The target is a bacterial dihydrodipicolinate synthase family protein.

Target sequence: MPILPPRGLIGALVTPLDNECNIDKPGIKTLLEYTIENLHGVLIGAGDIGEGFVLSDQKRVELIKAGMEMVNGRIPLFLNITGDTETRTGENIAYVERIKGELDYKGDIFLSDCPLWYHSNKDLPDLYVEFGRLTPLPFVLCNNPYLIIELQAHLKRKNIRTNVLKKLSKNEQIVGIMHVGELRRAMNYTRAVRDRRDFRIYDGNELDFLGNPSLDGVVAKGANILPREWRAITESSINPKEMLKDEPTYYTDLWKTGQMLKFLHEAYMSNPTAIIKLALKLMGRIGSSVVAEDTPAITPDQESRIYNLLVEYELI

Starting minibinder sequence: MFDFFIYFLLYRLIRAVIGDGPDDEKKIRKFAEEAAKKVPPNPTEEQVEELFKNLLNSPEFQYYKRKR

The predicted pose of the binder on its target:
């Protein structure tokens, strides 16, 4: 029986880099210490926010190992395996298996993959049958049409087709999907997988989750900066008992928390990786805000906006 | 229009007392929409607190809380 991924808050963490653009292991440790107690799961090396699409093989191996060592089985660990081809993605699966064996890692691991990064909708079920021969570990799909538009020819479909997801869901090793995009598509996905009681659908759109939290949880970039606040909002969505309080101030405080998260998202949404890293550096949580070469530079207005919010929120 | 986040807080709270079965959704939405109309757009903190105070003490909410 496959391990079911958690309901709730999946923190999509940045990947700290040092001034030489190498994996900043002390930064990863500090970021995890800051966030982990409030997360239901942690996503490391996500394609965009974790810079997973541009990591070299050596840096990916280092990140996988650091992630396992530092999470140390405390919460479910989601590891991005998406490469630029299916062969490279298979190699990343092998890296995870090798490192898991070397560390004798006992915690729960979920392999996160955005298949349309390197493959069409055609024959996706067969692809994951083949990946299943490389590992018994469970897969969580990533559907992010905005990333696909930027990198793939316009001839490729940018979303996992709903009928393809239905076929994929018959593979018990596939246990969920992280969906970035329209809520209507998320509802279609929910209907497509309705025969799977052990399948998670996460909202990858923070603002949609704040305004309409109807899915199994959220994949939140903002949890890098405000993990406790994201936890409170997420708990109010997934645990109805948490909403039954006698004090009206509880709801006022939760409303204010939601406003904090909304304004934070608006401050970083145009360049999340770079702005979140800058914020974490300003907070003293990581030593450097270095990003991959192809990441747009932060504008003075973006820098002022995040700085002012950090001061207002008393984070610096 | 009303604040979407206030609406979804009301929705979550009302769902917690009514239930989350398939037949409950329409009642929850109607109750949450009627409650949300009682506060202006862009409300003050005091207005939000008063909204939830009035909801928690309302006869309809207490009826469902008692039935739990």

All structures and changes in binding described here come from computation, not from measurement.

## Design 1: I6->F and L9->M

With I6->F and L9->M in helix 1 of the binder, predicted affinity decreases sharply. I6 rests against the target's W255, whereas F6 only grazes it. M9 keeps the contacts of L9 with target residues L254 and W255. The rigid ring may fit poorly, but the effects of the two substitutions cannot be separated, and neither is kept.

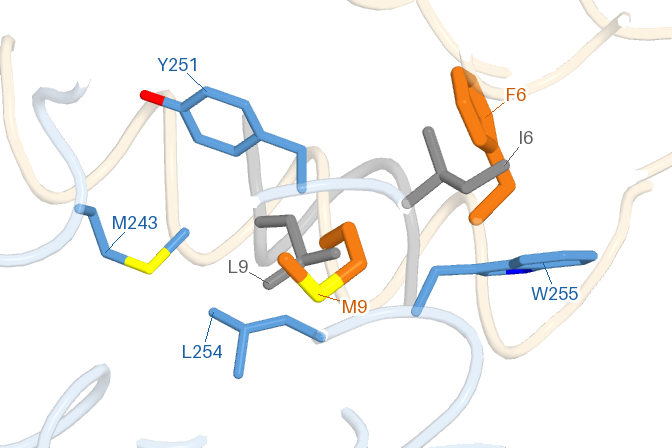
I6->F and L9->M near target residues M243, Y251, L254 and W255, with old side chains in gray, new ones in orange and the target's residues in blue. Dashes in these pictures mark polar contacts in a single prediction; the discussion ignores those that don't recur across predictions.

## Design 2: F5->I

F5->I, in helix 1, is predicted to be helpful. F5 touches the target's L210, I233, W255 and G258, while I5 retains only W255 and G258. A smaller hydrophobic side chain may sit more comfortably here, although the contacts alone do not explain the gain. This becomes the best design so far.

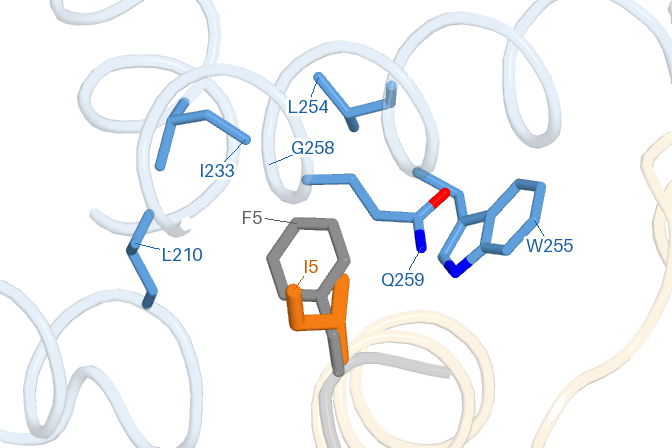
F5->I with target residues L210, I233, L254, W255, G258 and Q259.

## Design 3: L13->I, E45->D and K67->N

The combination of L13->I, E45->D and K67->N ranks far lower than design 2. In helix 3, the shorter D45 preserves the salt bridge to the target's K256 but no longer packs against T252 or K256. I13 contacts the target's M243 and Y251 as leucine does, and position 67 has no stable contact in either form. Binder residue R12 also loses its hydrogen bond to the target's S236. Lost packing may contribute, but no single cause is established.

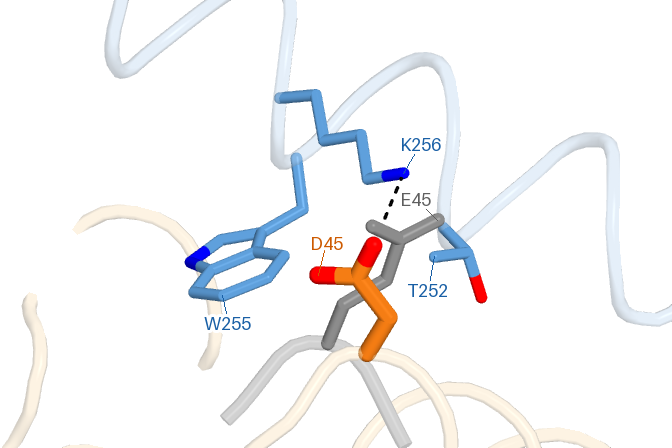
E45->D with target residues T252, W255 and K256.

## Design 4: I6->L

Predicted affinity increases with I6->L. Both isomers lie against the target's W255, so the contacts reveal no cause. Leucine may match the indole surface better, and it generally suits a helix better than β-branched isoleucine. L6 joins I5 in the best design so far.

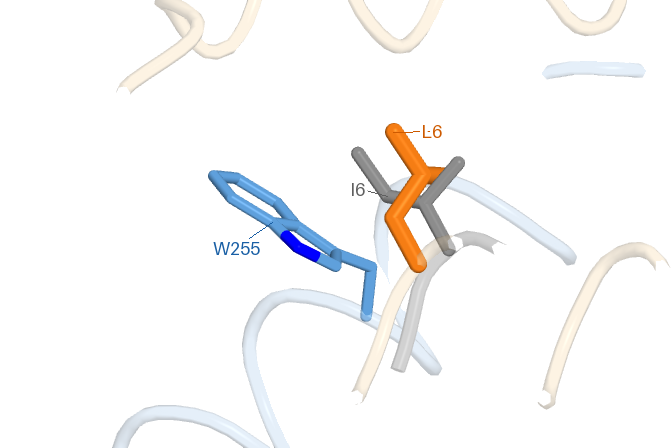
I6->L beside the target's W255.

## Design 5: L13->E

The L13->E design is predicted to bind more weakly than design 4. Leucine packs against the target's M243 and Y251. Glutamate gives up M243, forms a salt bridge with K245 and hydrogen-bonds to Y251, while the binder's R12 also loses contact with M243. The new polar bonds apparently fail to repay the cost of placing a charge on a largely hydrophobic patch.

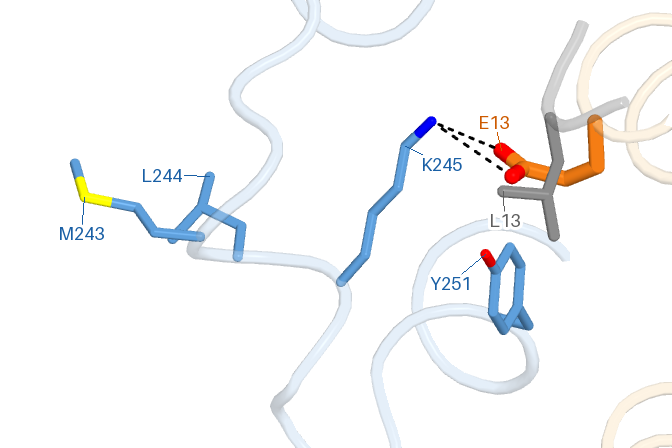
L13->E with target residues M243, L244, K245 and Y251.

## Design 6: E45->R, F52->K and L56->Q

Together, E45->R, F52->K and L56->Q in helix 3 are predicted to be very harmful. R45 trades the salt bridge with the target's K256 for one with D253. F52 and L56 both cover the target's P248 and Y251, but K52 keeps only Y251, and Q56 merely brushes L244. The salt bridge from binder K65 to target D246 also disappears. Stripping hydrophobic cover from the proline and tyrosine rings is a plausible, though not isolated, cause.

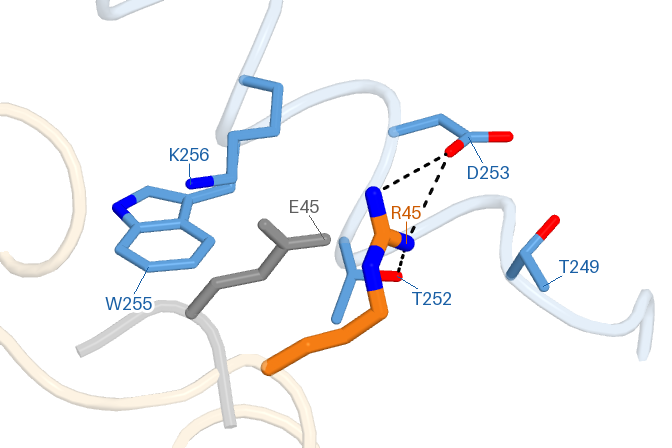
E45->R with target residues T249, T252, D253, W255 and K256.

## Design 7: E49->D

E49->D, in helix 3, ranks far below the best design so far. E49 rests on the target's T252, but the aspartate variant yields no reliable model of the complex, so its contacts are unknown. Shorter reach or aspartate's weaker preference for helices could be responsible.

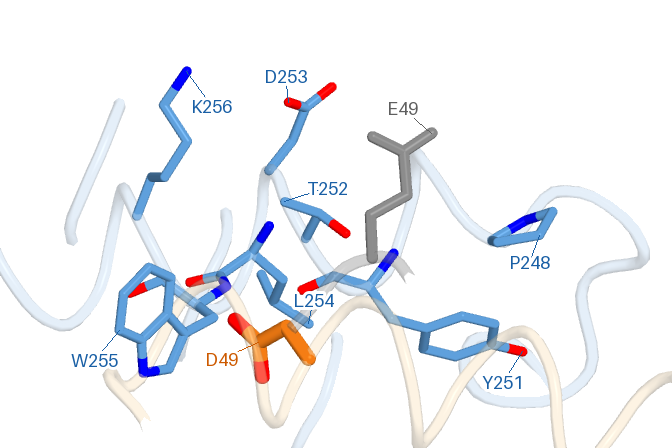
E49->D, superimposed on the earlier design's pose, with target residues P248 and Y251 through K256.

## Design 8: F4->T

F4->T, in helix 1, leaves predicted affinity essentially unchanged. F4 lies against the target's G211 and K262, whereas T4 has only a glancing contact with G211. The ring's packing therefore seems to contribute little. Design 4 remains the best design so far.

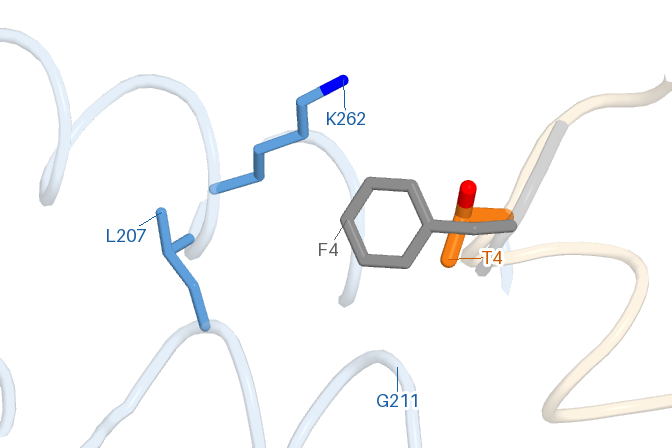
F4->T with target residues L207, G211 and K262.

## Design 9: R12->K and L56->F

With R12->K and L56->F, the binder is predicted to bind more tightly. K12 keeps arginine's hydrogen bond to the target's S236 and its packing on M243, loses P213, and adds a hydrogen bond to S237. F56 retains leucine's contacts with the target's P248 and Y251 and extends to D246. Either the added hydrogen bonding or the broader hydrophobic surface could account for the gain. Both substitutions are carried forward.

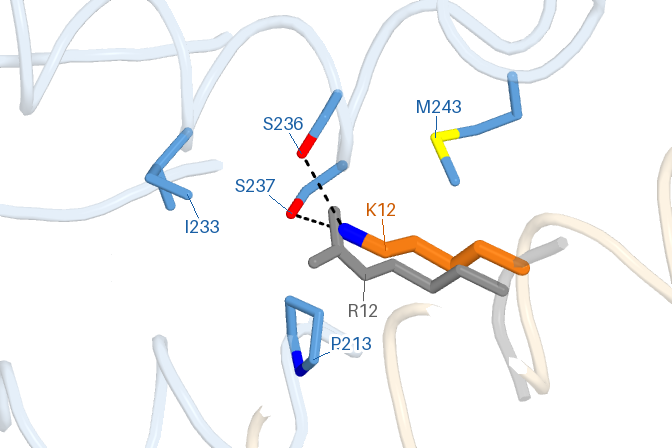
R12->K with target residues P213, I233, S236, S237 and M243.

## Design 10: F8->S, L13->A and E49->H

The design carrying F8->S, L13->A and E49->H ranks higher than design 9. F8 spreads over the target's G211, N212 and P213, whereas S8 stays on G211 and hydrogen-bonds to the backbone of L210. Binder K12 now reaches the target's P213, perhaps using the vacated space. A13 still touches the target's Y251. H49 keeps glutamate's hydrogen bond to the target's T249 but exchanges T252 for P248. The individual contributions are unresolved, and all three enter the best design so far.

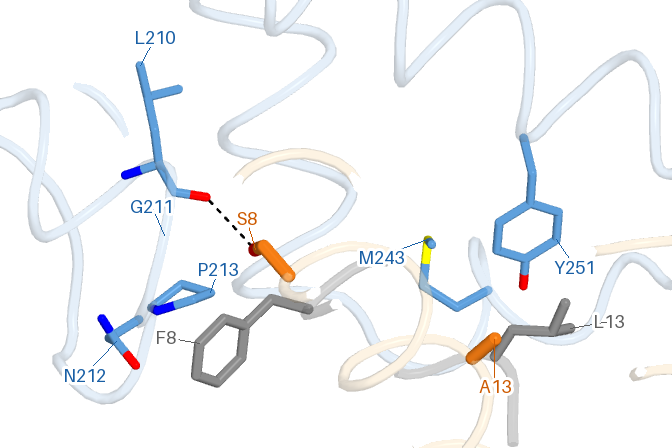
F8->S and L13->A with target residues L210, G211, N212, P213, M243 and Y251.

## Design 11: F56->Y

Predicted affinity decreases with F56->Y. Phenylalanine spans the target's D246, E247, P248 and Y251, while tyrosine hydrogen-bonds to D246 and loses the others. Binder F52 also loses contact with the target's P248. Accommodating the hydroxyl seems to draw the ring away from packing that is worth more than the new bond.

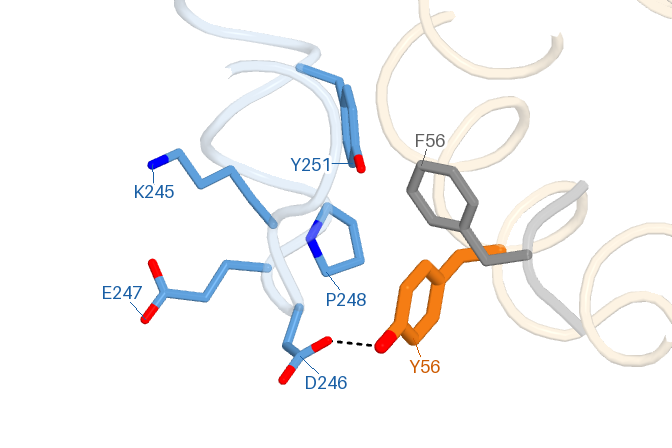
F56->Y with target residues K245, D246, E247, P248 and Y251.

## Design 12: L6->S, S8->N and F56->V

L6->S, S8->N and F56->V are jointly predicted to be harmful. S6 replaces leucine's packing on the target's W255 with a hydrogen bond, and N8 preserves serine's bond to the target's L210 backbone. V56 reaches the target's P248 and Y251 but not D246 or E247. Reduced hydrophobic surface at binder positions 6 and 56 is a reasonable explanation, though neither change is tested alone.

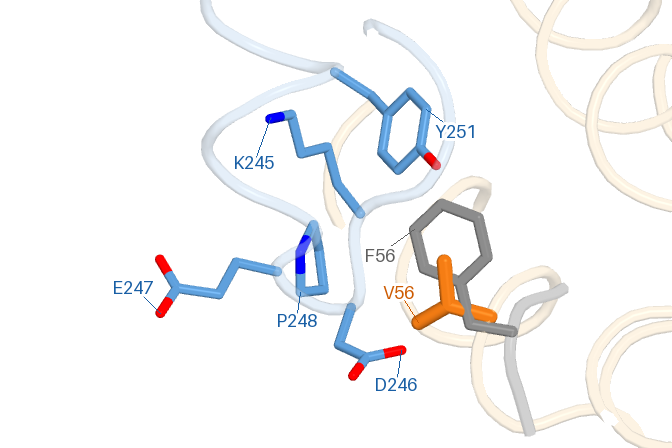
F56->V with target residues K245, D246, E247, P248 and Y251.

## Design 13: H49->Y

H49->Y is predicted to be harmless, with no clear benefit. Tyrosine lies on the target's P248 and T249 as histidine does, but lacks the hydrogen bond to T249. That bond appears dispensable, and design 10 stays the best design so far.

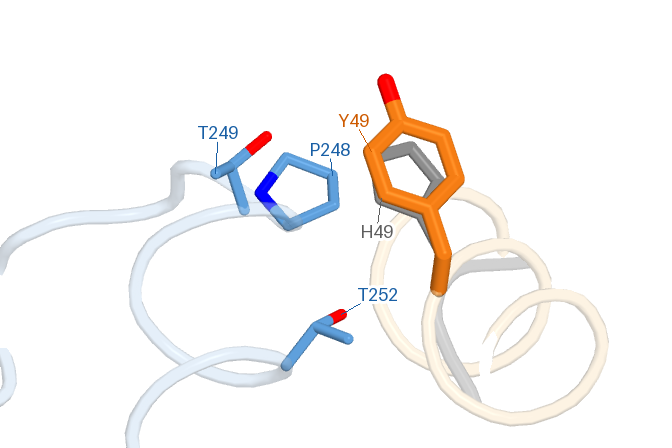
H49->Y with target residues P248, T249 and T252.

## Design 14: V17->A and H49->Y

Pairing V17->A with H49->Y ranks about level with design 10. Y49 again keeps the packing on the target's P248 and T249 without the hydrogen bond. In helix 1, valine and alanine at position 17 both just skim the target's L244. Comparison with design 13 suggests that this peripheral side chain matters little. Neither substitution is retained.

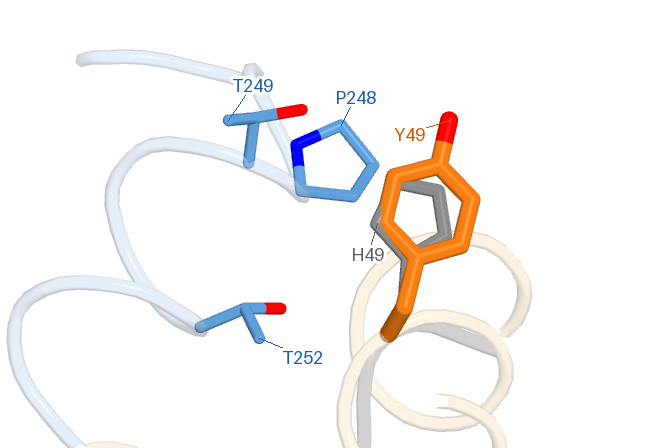
H49->Y with target residues P248, T249 and T252.

## Design 15: H49->F

Predicted affinity holds roughly steady with H49->F. Phenylalanine cannot form histidine's hydrogen bond to the target's T249, yet it covers both P248 and T249. The similar results for histidine, tyrosine and phenylalanine suggest that a ring serves here with or without a polar group. H49 is kept.

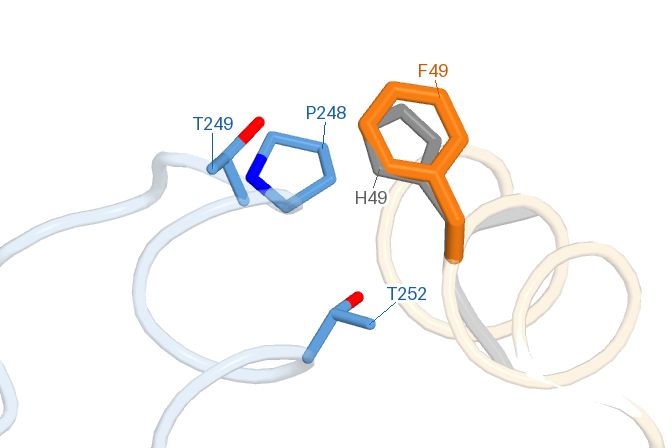
H49->F with target residues P248, T249 and T252.

## Design 16: A13->V, R15->V and K53->W

The binder with A13->V, R15->V and K53->W is predicted to bind more weakly than design 10. V15 loses arginine's hydrogen bond to the backbone of the target's S237. V13 and W53 simply keep their predecessors' contacts with the target's Y251 and P248, respectively. Binder residues K12 and A16 both lose the target's M243. The missing bond or the β-branched valines may unsettle this end of helix 1, but the combination leaves the cause open.

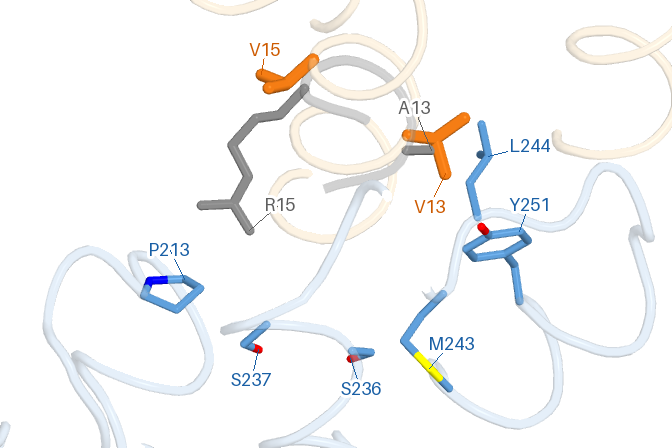
A13->V and R15->V with target residues P213, S236, S237, M243, L244 and Y251.

## Design 17: K12->S and F52->E

K12->S with F52->E causes a large decrease in predicted affinity. S12 keeps only the target's M243, losing lysine's contact with P213 and its hydrogen bonds to S236 and S237. E52 leaves the target's P248 and hydrogen-bonds to the backbone from Y250 to T252. Serine is probably too short, and glutamate may be costly to bury, but either could dominate.

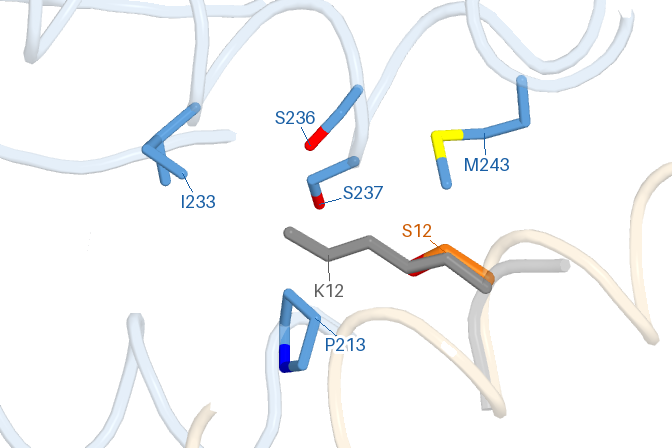
K12->S with target residues P213, I233, S236, S237 and M243.

## The final design and the target's preferences

Design 10 is the best overall. It ranks far higher than the starting binder and has a confidently predicted interface, carrying F5->I, I6->L, F8->S, R12->K, L13->A, E49->H and L56->F.

Final sequence: MFDFILYSLLYKAIRAVIGDGPDDEKKIRKFAEEAAKKVPPNPTEEQVHELFKNLFNSPEFQYYKRKR

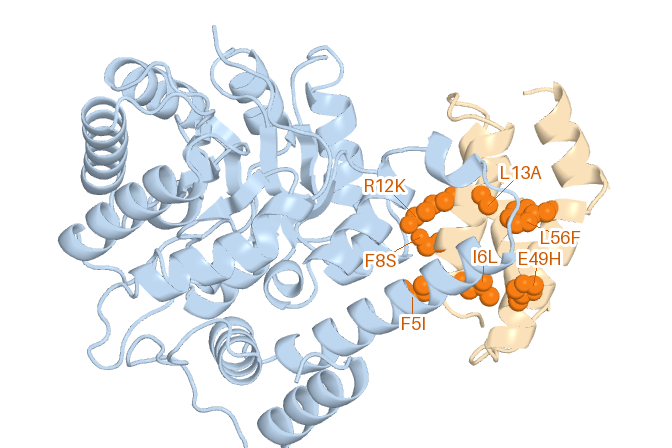
The final complex, with the target in pale blue, the binder in pale orange and side chains that differ from the start as orange spheres.

The predictions favor hydrophobic cover on two patches of the target. Binder residues I5, L6, L9 and V48 surround the target's W255, and single substitutions support isoleucine over phenylalanine at position 5 and leucine over isoleucine at position 6. Binder F52 and F56 cover the target's P248 and Y251, with phenylalanine preferred to tyrosine at position 56. Alongside them, position 49 accepts histidine, tyrosine or phenylalanine, and position 13 accommodates alanine.

The favored polar contacts rest on weaker evidence, because these positions change only in combinations. They call for a long hydrogen-bond donor at binder position 12 for the target's S236 and S237, serine at 8 and arginine at 15 for the target's backbone, and glutamate at 45 for the target's K256. Binder positions 4 and 17 appear tolerant.

The predictions disfavor glutamate at binder position 13 and aspartate at 49, and designs with a charge at 52 rank far lower, although other substitutions accompany it. Above all, they argue against trading hydrophobic packing on these patches for new hydrogen bonds or salt bridges.